# Antibody Recognition of a NIPSNAP Domain Protein: A Study in Interface Chemistry

## The Starting Design and How It Sat

The target was a NIPSNAP domain-containing protein from Chloroflexota, possibly one domain of a longer chain. The binder was an antibody Fv, a heavy chain (HC) paired with a light chain (LC). Residues are numbered sequentially along each chain, not by an antibody scheme. Every structure and outcome described here was computed by a prediction model, and none has been tested at the bench.

Target sequence: MLFMLKETWPTKSSVDVGKVAVQILSMPLPSYVKMYGPFVTLGGDGIKVYTVYDAEKGHEEEWHKELMKQQAEHFGIEGFKSSVEVVLSVQDALPLVGLSL

Starting design: VH: EVQLQESGPSLVKPSQTLSLTCSVTGDLVSSGVWSWIRKFPGNKLEYMGYISSDGRTYYHPSLKSRISITRDTSKNQYYLQLNSVTTEDTATYYCASEITLVWGAGTTVTVSS VL: DIVLTQSPATLSVTPGDSVSLSCRASQSVSFVLHWYQQKSHESPRLLIKYASILESGIPSRFSGSGSGTDFTLSINSVETEDFGMYFCQQMNQVPVTFGGGTKLEIK

The two are predicted to dock like this:
């Protein structure tokens, strides 16, 4: 199952976000999760980061809870926002509309 | 400036429990992520596990039946316990900070009759 | 487990040579790869963190590059103090794994 993590924060909060990021990165991912990214862009609202996680079947809820816990580590950082969405690969999405690659 | 120092026995008999202490200065064991790593004869490194700031642990799957990592925040120390050792557990043992990636000096432990 | 393959196993050079050491991962480790130097009877010394960030106090002749599966440690103009073992470590995913090392030795 693919999870899309989107994070945004104002540039002035970058040091505080960076401290949390190092804390999270000091704990490696579970063996049942692959990470793609993070990918960073700068916008009018500050910094925006996209990360995709692929959790193995049977571990989806466990990984979702861990992601939510990691986002909670940003509590109190001014202007920090995040969202987690379940997304599909194109290979998984096309059959839902009767197509294939 | 974080510094780590391992202490414990240099010789342990087979089937006994290996117990090591990591003493930390320049940072708090109650914050951060703290690990144990060992280097075998022949220079192979194995990451044994960690204890995080909230006391959560991770153990290498090959060790999880025998390993325990604990801490005493009042002493600013954390500990390795490895049960039922064999000669295959002969190694140099390091403690390390996963936040700063600083390692201790290492302590060599020989498992022998 | 993510296997880190370092090449060459041994690199013999004359001081003043510039060298590159390779670390290749069996699957992506993103940017979460660290480089260490270890001399005989010493603990590992962090050189490069997160693929490309030079650790404070490390000479600027050391640099790191790469992401995903292919990583390089470069040493411009090797000095006599640089001889020893070099390891990569991935911390992207458990189990945390290390490369087999590259021995940098005098020719």
């Amino acid at each position: 199952m693919l999870f899309m993590l989107k994070e945004t924060w104002p540039t002035k909060s970058s040091v505080d976000v960076g401290k949390v990021a190092v804390q999270i990165l000091s704990m490696p991912l579970p063996s049942y999760v692959k990470m793609y990214g993070p990918f960073v862009t700068l916008g009018g609202d500050g910094i925006k980061v996209y990360t995709v996680y692929d959790a193995e079947k049977g571990h989806e809820e466990e990984w979702h809870k861990e992601l939510m816990k990691q986002q909670a580590e940003h509590f109190g950082i001014e202007g920090f926002k995040s969202s987690v969405e379940v997304v599909l690969s194109v290979q998984d999405a096309l059959p839902l509309v009767g197509l294939s690659l | 400036e974080v510094q780590l120092q391992e202490s414990g026995p240099s010789l342990v008999k087979p089937s006994q429990t290996l117990s090591l202490t990591c003493s930390v200065t320049g940072d708090l064991v109650s914050s951060g992520v703290w690990s144990w790593i060992r280097k075998f004869p022949g220079n192979k490194l194995e990451y044994m596990g960690y204890i995080s700031s909230d006391g959560r642990t991770y153990y290498h799957p090959s060790l999880k039946s025998r390993i325990s990592i604990t801490r005493d925040t009042s002493k600013n120390q954390y500990y390795l316990q490895l049960n039922s050792v064999t000669t295959e557990d002969t190694a140099t043992y390091y403690c390390a900070s996963e936040i700063t990636l600083v390692w201790g000096a290492g302590t060599t432990v020989t498992v022998s009759s | 487990d993510i296997v880190l393959t370092q090449s060459p196993a041994t690199l013999s050079v004359t001081p003043g040579d510039s060298v590159s050491l390779s670390c290749r991962a069996s699957q992506s480790v993103s940017f979460v790869l660290h480089w260490y130097q270890q001399k005989s009877h010493e603990s590992p010394r962090l050189l490069i963190k997160y693929a490309s960030i030079l650790e404070s106090g490390i000479p600027s002749r050391f640099s790191g590059s790469g992401s995903g599966t292919d990583f390089t440690l470069s040493i411009n103009s090797v000095e006599t103090e640089d001889f020893g073992m070099y390891f990569c470590q991935q911390m992207n995913q458990v189990p945390v794994t290390f490369g087999g090392g590259t021995k940098l030795e005098i020719k």

The modelled site ran from a target helix (Val22 to Ser26) through a loop (Met27 to Ser31) into a strand (Val33 to Met35), with Gly37 and Pro38 at one edge and Glu66 and Lys69 at another. HC Val33 and Tyr50 lay against the target's Met27, and Val33 also touched Ser26. HC Glu98 packed on Ser26, and HC Ile99 on Val22 and Gln23. HC Asp54 formed a salt bridge with the target's Lys69, while HC Arg56 paired with Glu66 but also lay near the like-charged Lys69. On the light chain, Phe31 and Tyr50 covered the target's Leu25, Ser30 hydrogen-bonded to the backbone of Gly37, and CDR-L3 ran along the Met27 to Ser31 loop, making backbone hydrogen bonds with Leu29 through Asn92 and Val94.

## The Light-Chain Edge: CDR-L1 and CDR-L2

The first candidate carried two LC mutations, S30K in CDR-L1 and Y50G in CDR-L2. The complex formed by the target and this binder was predicted to be far looser than with the baseline, which stayed unchanged. In the baseline, LC Ser30 hydrogen-bonded to the backbone of the target's Gly37, and LC Tyr50 packed on Leu25. The candidate's pose was too uncertain to show what replaced those contacts. Glycine has no side chain to cover Leu25, and lysine is long and charged where serine was small, so either change may have contributed; the pair cannot be separated.

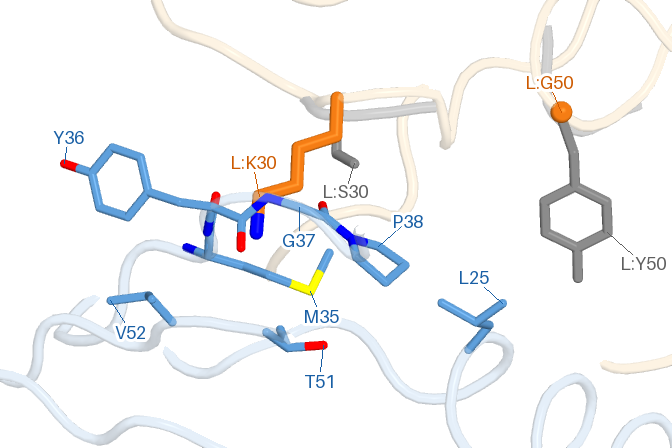
LC S30K and Y50G laid onto the earlier design's pose, near the target's Leu25, Gly37 and Pro38, with old side chains in gray, new ones in orange and target residues in blue. These views use one predicted model apiece and draw its polar contacts as dashes; the description keeps to bonds found in a majority of the models.

## The Tip of CDR-H3

The next candidate carried HC I99N. In this mutant, binding to the target was predicted to be enhanced, and Asn99 entered the baseline. HC Ile99 had packed on the target's Val22 and Gln23. Asn99 still packed on Val22 but now hydrogen-bonded to Gln23, and the backbone of neighboring HC Glu98 gained a hydrogen bond to Ser26. A plausible reason is that a polar side chain suited the polar Gln23 better than a purely greasy one.

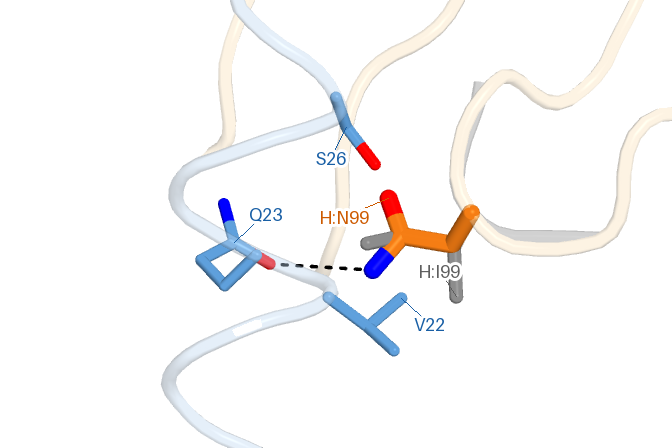
HC I99N beside the target's Val22, Gln23 and Ser26.

## The Heavy-Chain Face: CDR-H2 and CDR-H1

In CDR-H2, the mutation was HC D54S. Once this variant was adopted, the binder was predicted to bind the target far more loosely, so Asp54 was kept. It had formed a salt bridge with the target's Lys69. No reliable pose emerged for the mutant, but serine carries no charge and could not have maintained that salt bridge, which probably accounts for much of the loss.

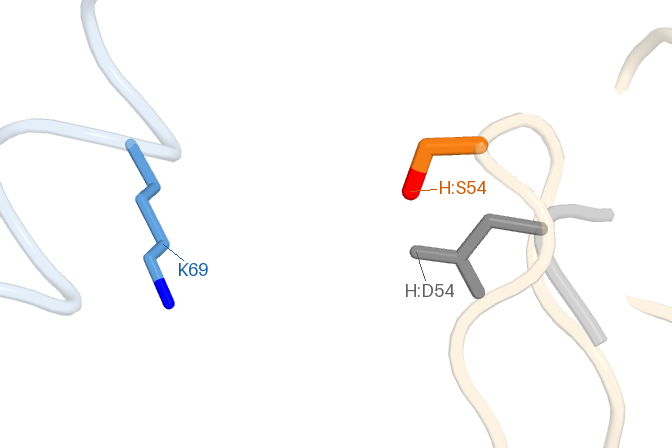
HC D54S near the target's Lys69.

In CDR-H1, the mutation was HC G32S. Once this variant was considered, binding was expected to stay about level with the baseline, which was retained. HC Gly32 had made only marginal contact with the target's Gln23, and Ser32 made no lasting contact at all. HC Tyr50 gained packing on Pro28. The likeliest reading is that a position contributing so little had little to lose from a small side chain.

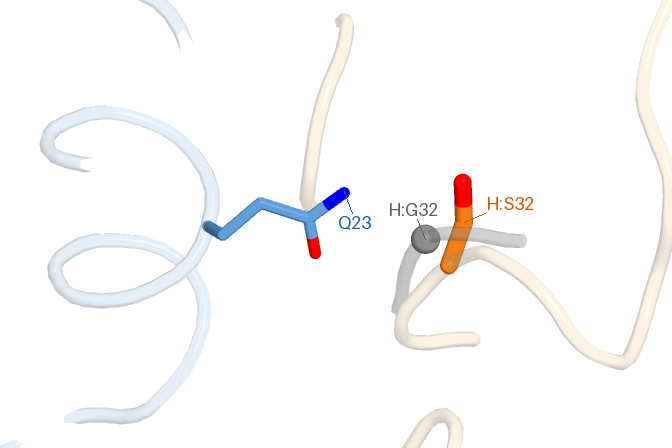
HC G32S near the target's Gln23.

One residue along, the mutation was HC V33I. The complex formed by the target and this binder was predicted to be far looser than with the baseline, and Val33 stayed. Ile33 kept the packing on the target's Ser26 and Met27 that Val33 had made. The losses came from its neighbors: HC Tyr50 no longer packed on Met27, nor HC Glu98 on Ser26. Isoleucine is slightly larger than valine, and that extra bulk may have disturbed the surrounding fit.

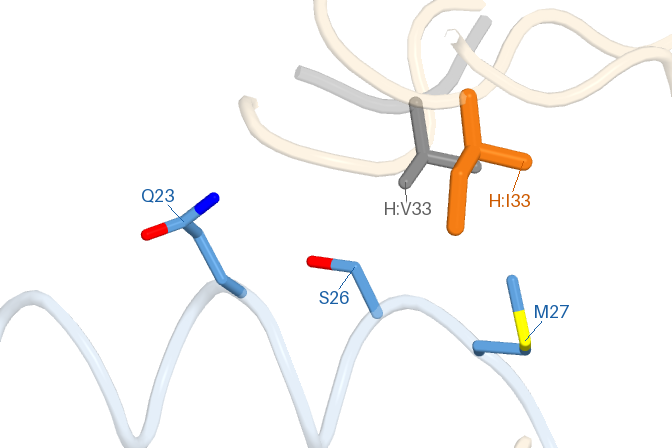
HC V33I against the target's Gln23, Ser26 and Met27.

## Heavy-Chain Loops Beside CDR-L3

Two HC mutations came together in the next candidate, G32Q in CDR-H1 and N99W in CDR-H3. In this double mutant, binding to the target was predicted to be severely diminished, and the baseline stood. Gly32 had barely met the target's Gln23, whereas Asn99 had packed on Val22 and hydrogen-bonded to Gln23. The mutant's pose could not be trusted, so its contacts explain nothing directly. Both new side chains were much larger than the old ones, which may have crowded the site, but neither can be singled out.

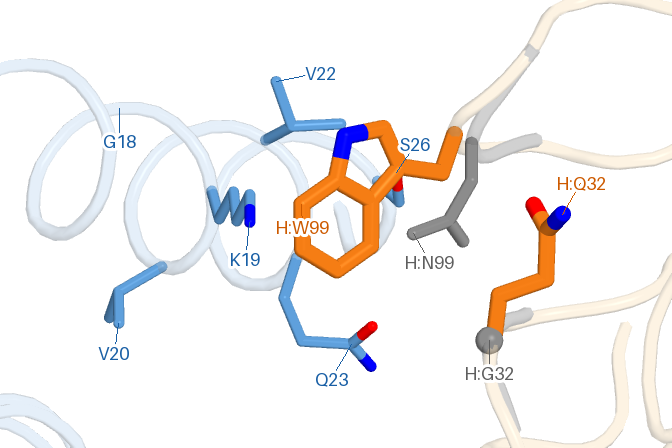
HC G32Q and N99W laid onto the earlier design's pose, near the target's Val22, Gln23 and Ser26.

The following candidate joined HC V33M in CDR-H1 to LC N92D in CDR-L3. Once this variant was adopted, the binder was predicted to bind the target far more loosely, and neither mutation was kept. HC Val33 had packed on the target's Ser26 and Met27, and LC Asn92 had made backbone hydrogen bonds with Leu29. Again the pose was unreliable. Aspartate would have brought a negative charge close to the greasy Leu29, and methionine was longer than valine; either could have hurt, and the result does not say which did.

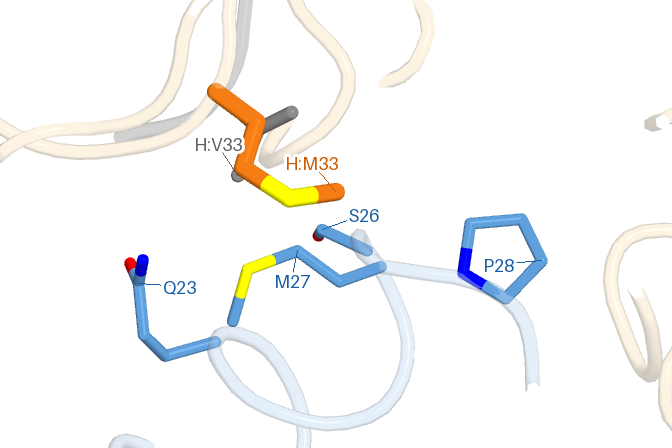
HC V33M laid onto the earlier design's pose, near the target's Ser26, Met27 and Pro28.

Back in CDR-H2, the mutation was HC S52K. Once this variant was considered, binding was expected to fall far below the baseline, so Ser52 remained. Serine had only grazed the target's Met27, and the lysine variant gave no dependable pose. A long, positively charged side chain was probably a poor neighbor for the nonpolar Met27.

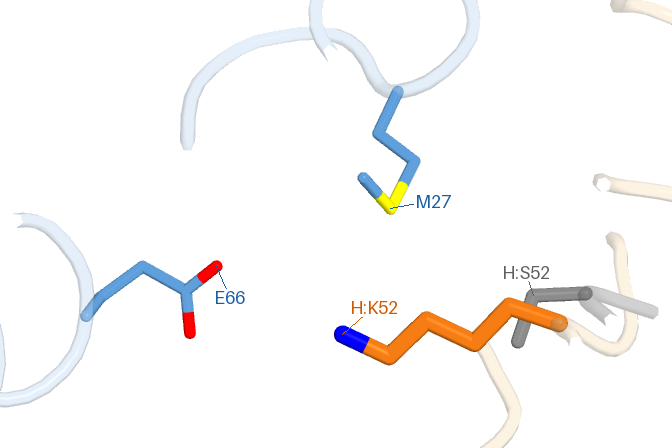
HC S52K near the target's Met27 and Glu66.

## CDR-L3 Along the Target Loop, and CDR-H3

The next mutation was LC N92L. The complex formed by the target and this binder was predicted to be tighter than with the baseline, and Leu92 was carried forward. The backbone hydrogen bonds with the target's Leu29 survived, and the new side chain also packed on Leu29 and Met35. The heavy chain paid a price: Glu98 lost its backbone hydrogen bond to Ser26, and Asn99 its hydrogen bond to Gln23. The new nonpolar contact presumably outweighed both losses.

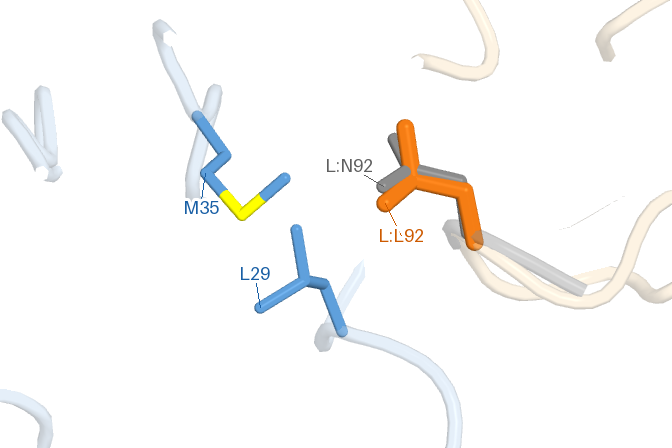
LC N92L against the target's Leu29 and Met35.

A paired candidate followed, with HC E98Q in CDR-H3 and LC M91Q in CDR-L3. In this double mutant, binding to the target was predicted to be enhanced, and both mutations joined the baseline. HC Glu98 had packed on the target's Ser26; Gln98 kept that packing and added a side-chain hydrogen bond to the Ser26 backbone. LC Met91 had packed on Pro28, while Gln91 hydrogen-bonded to the backbone of Leu25. HC Asn99 also came to pack on Ser26. Neutral, polar glutamine seemed well suited to exposed backbone, though the gain cannot be divided between the two changes.

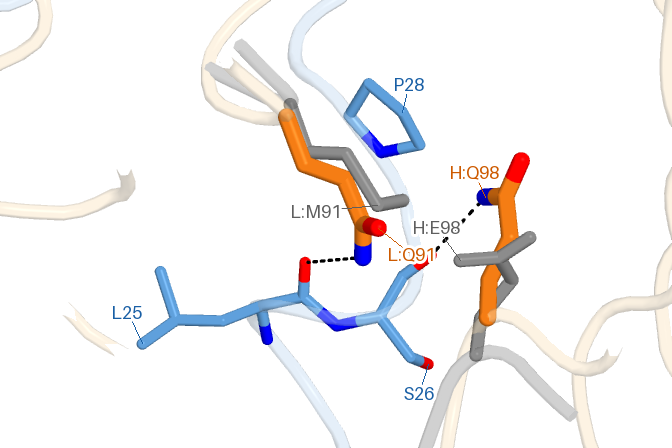
HC E98Q and LC M91Q near the target's Leu25, Ser26 and Pro28.

## The Light-Chain Edge and the CDR3 Loops Again

In CDR-L1, the mutation was LC S30D. Once this variant was adopted, the binder was predicted to bind the target far more loosely, and Ser30 was retained. Its hydrogen bond to the backbone of the target's Gly37 disappeared, leaving Asp30 in slight contact with Pro38. LC Gln91 gained a hydrogen bond to the Ser26 backbone, evidently without compensating. The lost hydrogen bond, and perhaps the added charge, offers the simplest explanation.

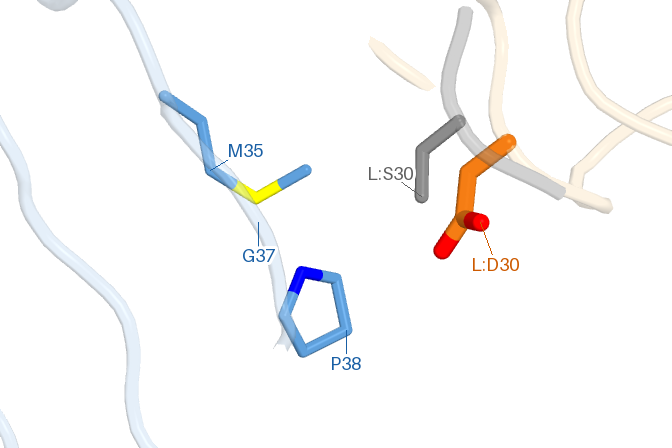
LC S30D near the target's Met35, Gly37 and Pro38.

The next candidate combined HC N99P with LC Q91R. Once this variant was considered, binding was expected to drop far below the baseline, which was unchanged. HC Pro99 still packed on the target's Ser26, as Asn99 had. LC Arg91, however, lost the hydrogen bond to the Leu25 backbone and only skimmed Leu25 and Pro28, while HC Gln98 lost its hydrogen bond to the Ser26 backbone. Those two losses fit the outcome, but the mutations cannot be judged separately.

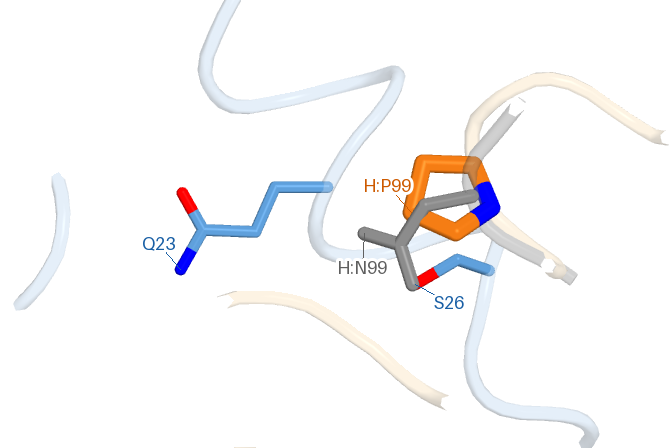
HC N99P near the target's Gln23 and Ser26.

At LC position 92, the mutation was L92G. The complex formed by the target and this binder was predicted to be far looser than with the baseline, so Leu92 stayed. Gly92 preserved the backbone hydrogen bonds with the target's Leu29 but lost the packing on Leu29 and Met35. LC Gln91 gained a hydrogen bond to the Ser26 backbone. The missing nonpolar side chain was the probable cause.

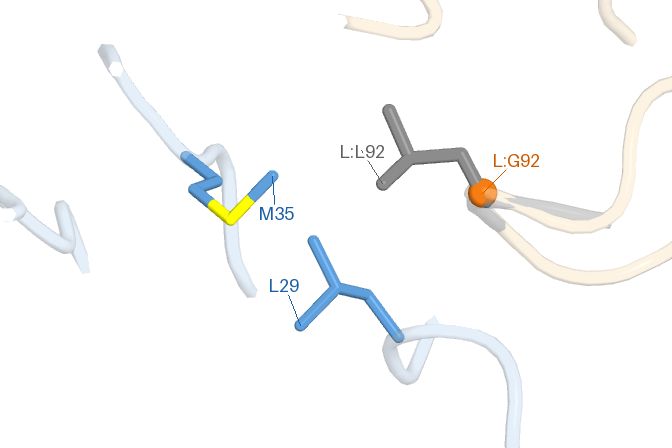
LC L92G against the target's Leu29 and Met35.

In CDR-L1, the mutation was LC F31Y. In this mutant, binding to the target was predicted to be essentially preserved, and the baseline kept Phe31. Tyr31 packed on the target's Leu25 and Pro38 just as Phe31 had. Elsewhere, LC Tyr50 gained packing on Val22 and HC Ser52 lost its packing on Met27. The retained aromatic ring probably explains the similarity.

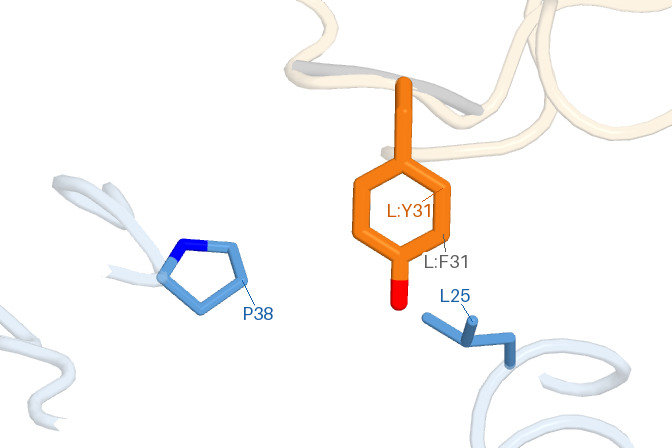
LC F31Y against the target's Leu25 and Pro38.

In CDR-H3, the mutation was HC N99S. Once this variant was adopted, the binder was predicted to bind the target about as before, and Asn99 stayed in the baseline. Asn99 had packed on the target's Ser26, whereas Ser99 only brushed Val22 and Ser26. Both side chains are small, polar and uncharged, which may be why the exchange mattered so little.

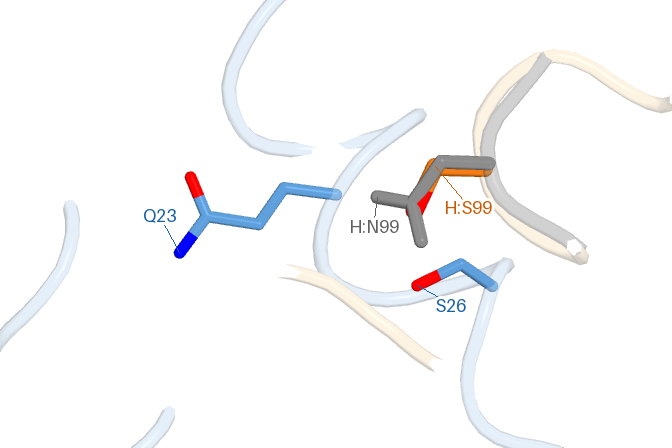
HC N99S near the target's Gln23 and Ser26.

## The Final Complex

The best design overall was the baseline carrying HC E98Q and I99N with LC M91Q and N92L. It was predicted to bind far better than the starting design, with a confidently modelled interface.

Final design: VH: EVQLQESGPSLVKPSQTLSLTCSVTGDLVSSGVWSWIRKFPGNKLEYMGYISSDGRTYYHPSLKSRISITRDTSKNQYYLQLNSVTTEDTATYYCASQNTLVWGAGTTVTVSS VL: DIVLTQSPATLSVTPGDSVSLSCRASQSVSFVLHWYQQKSHESPRLLIKYASILESGIPSRFSGSGSGTDFTLSINSVETEDFGMYFCQQQLQVPVTFGGGTKLEIK

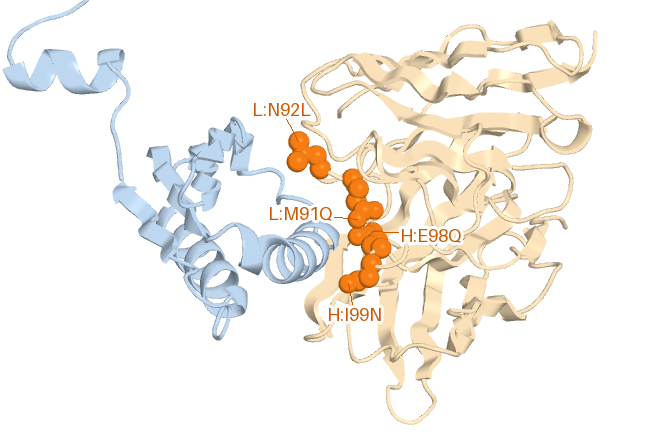
The whole final complex, with the target in pale blue, the binder in pale orange and the side chains that differ from the start as orange spheres.

## What This Target Wants from a Binder

The predictions favored a nonpolar side chain at LC position 92, over the target's Leu29 and Met35: leucine improved on asparagine, and glycine fell far behind leucine. An aromatic residue suited LC position 31, where phenylalanine and tyrosine were nearly equal against Leu25 and Pro38. LC position 30 favored small, neutral serine, which reached the Gly37 backbone; aspartate was much worse, and lysine failed only in company with another change.

On the heavy chain, the predictions favored a negative charge at position 54 to meet Lys69, compact valine at 33 beside Ser26 and Met27, and serine rather than lysine at 52. Position 99 favored small polar side chains, with asparagine ahead of isoleucine and level with serine; tryptophan and proline appeared only in failed pairs, so their own effects remain uncertain. Position 32 accepted serine, but glutamine there was never isolated.

Glutamine at HC 98 and LC 91 looked promising for reaching the backbone of Ser26 and Leu25, though that evidence came from a single paired change. LC Gln93, Val94 and Val96 also lined the modelled loop contact but were never varied, so their importance is unproven. Overall, the predictions advised against removing side chains that cover Leu29 and Met35, adding bulk at HC 33, or losing the charge that faces Lys69.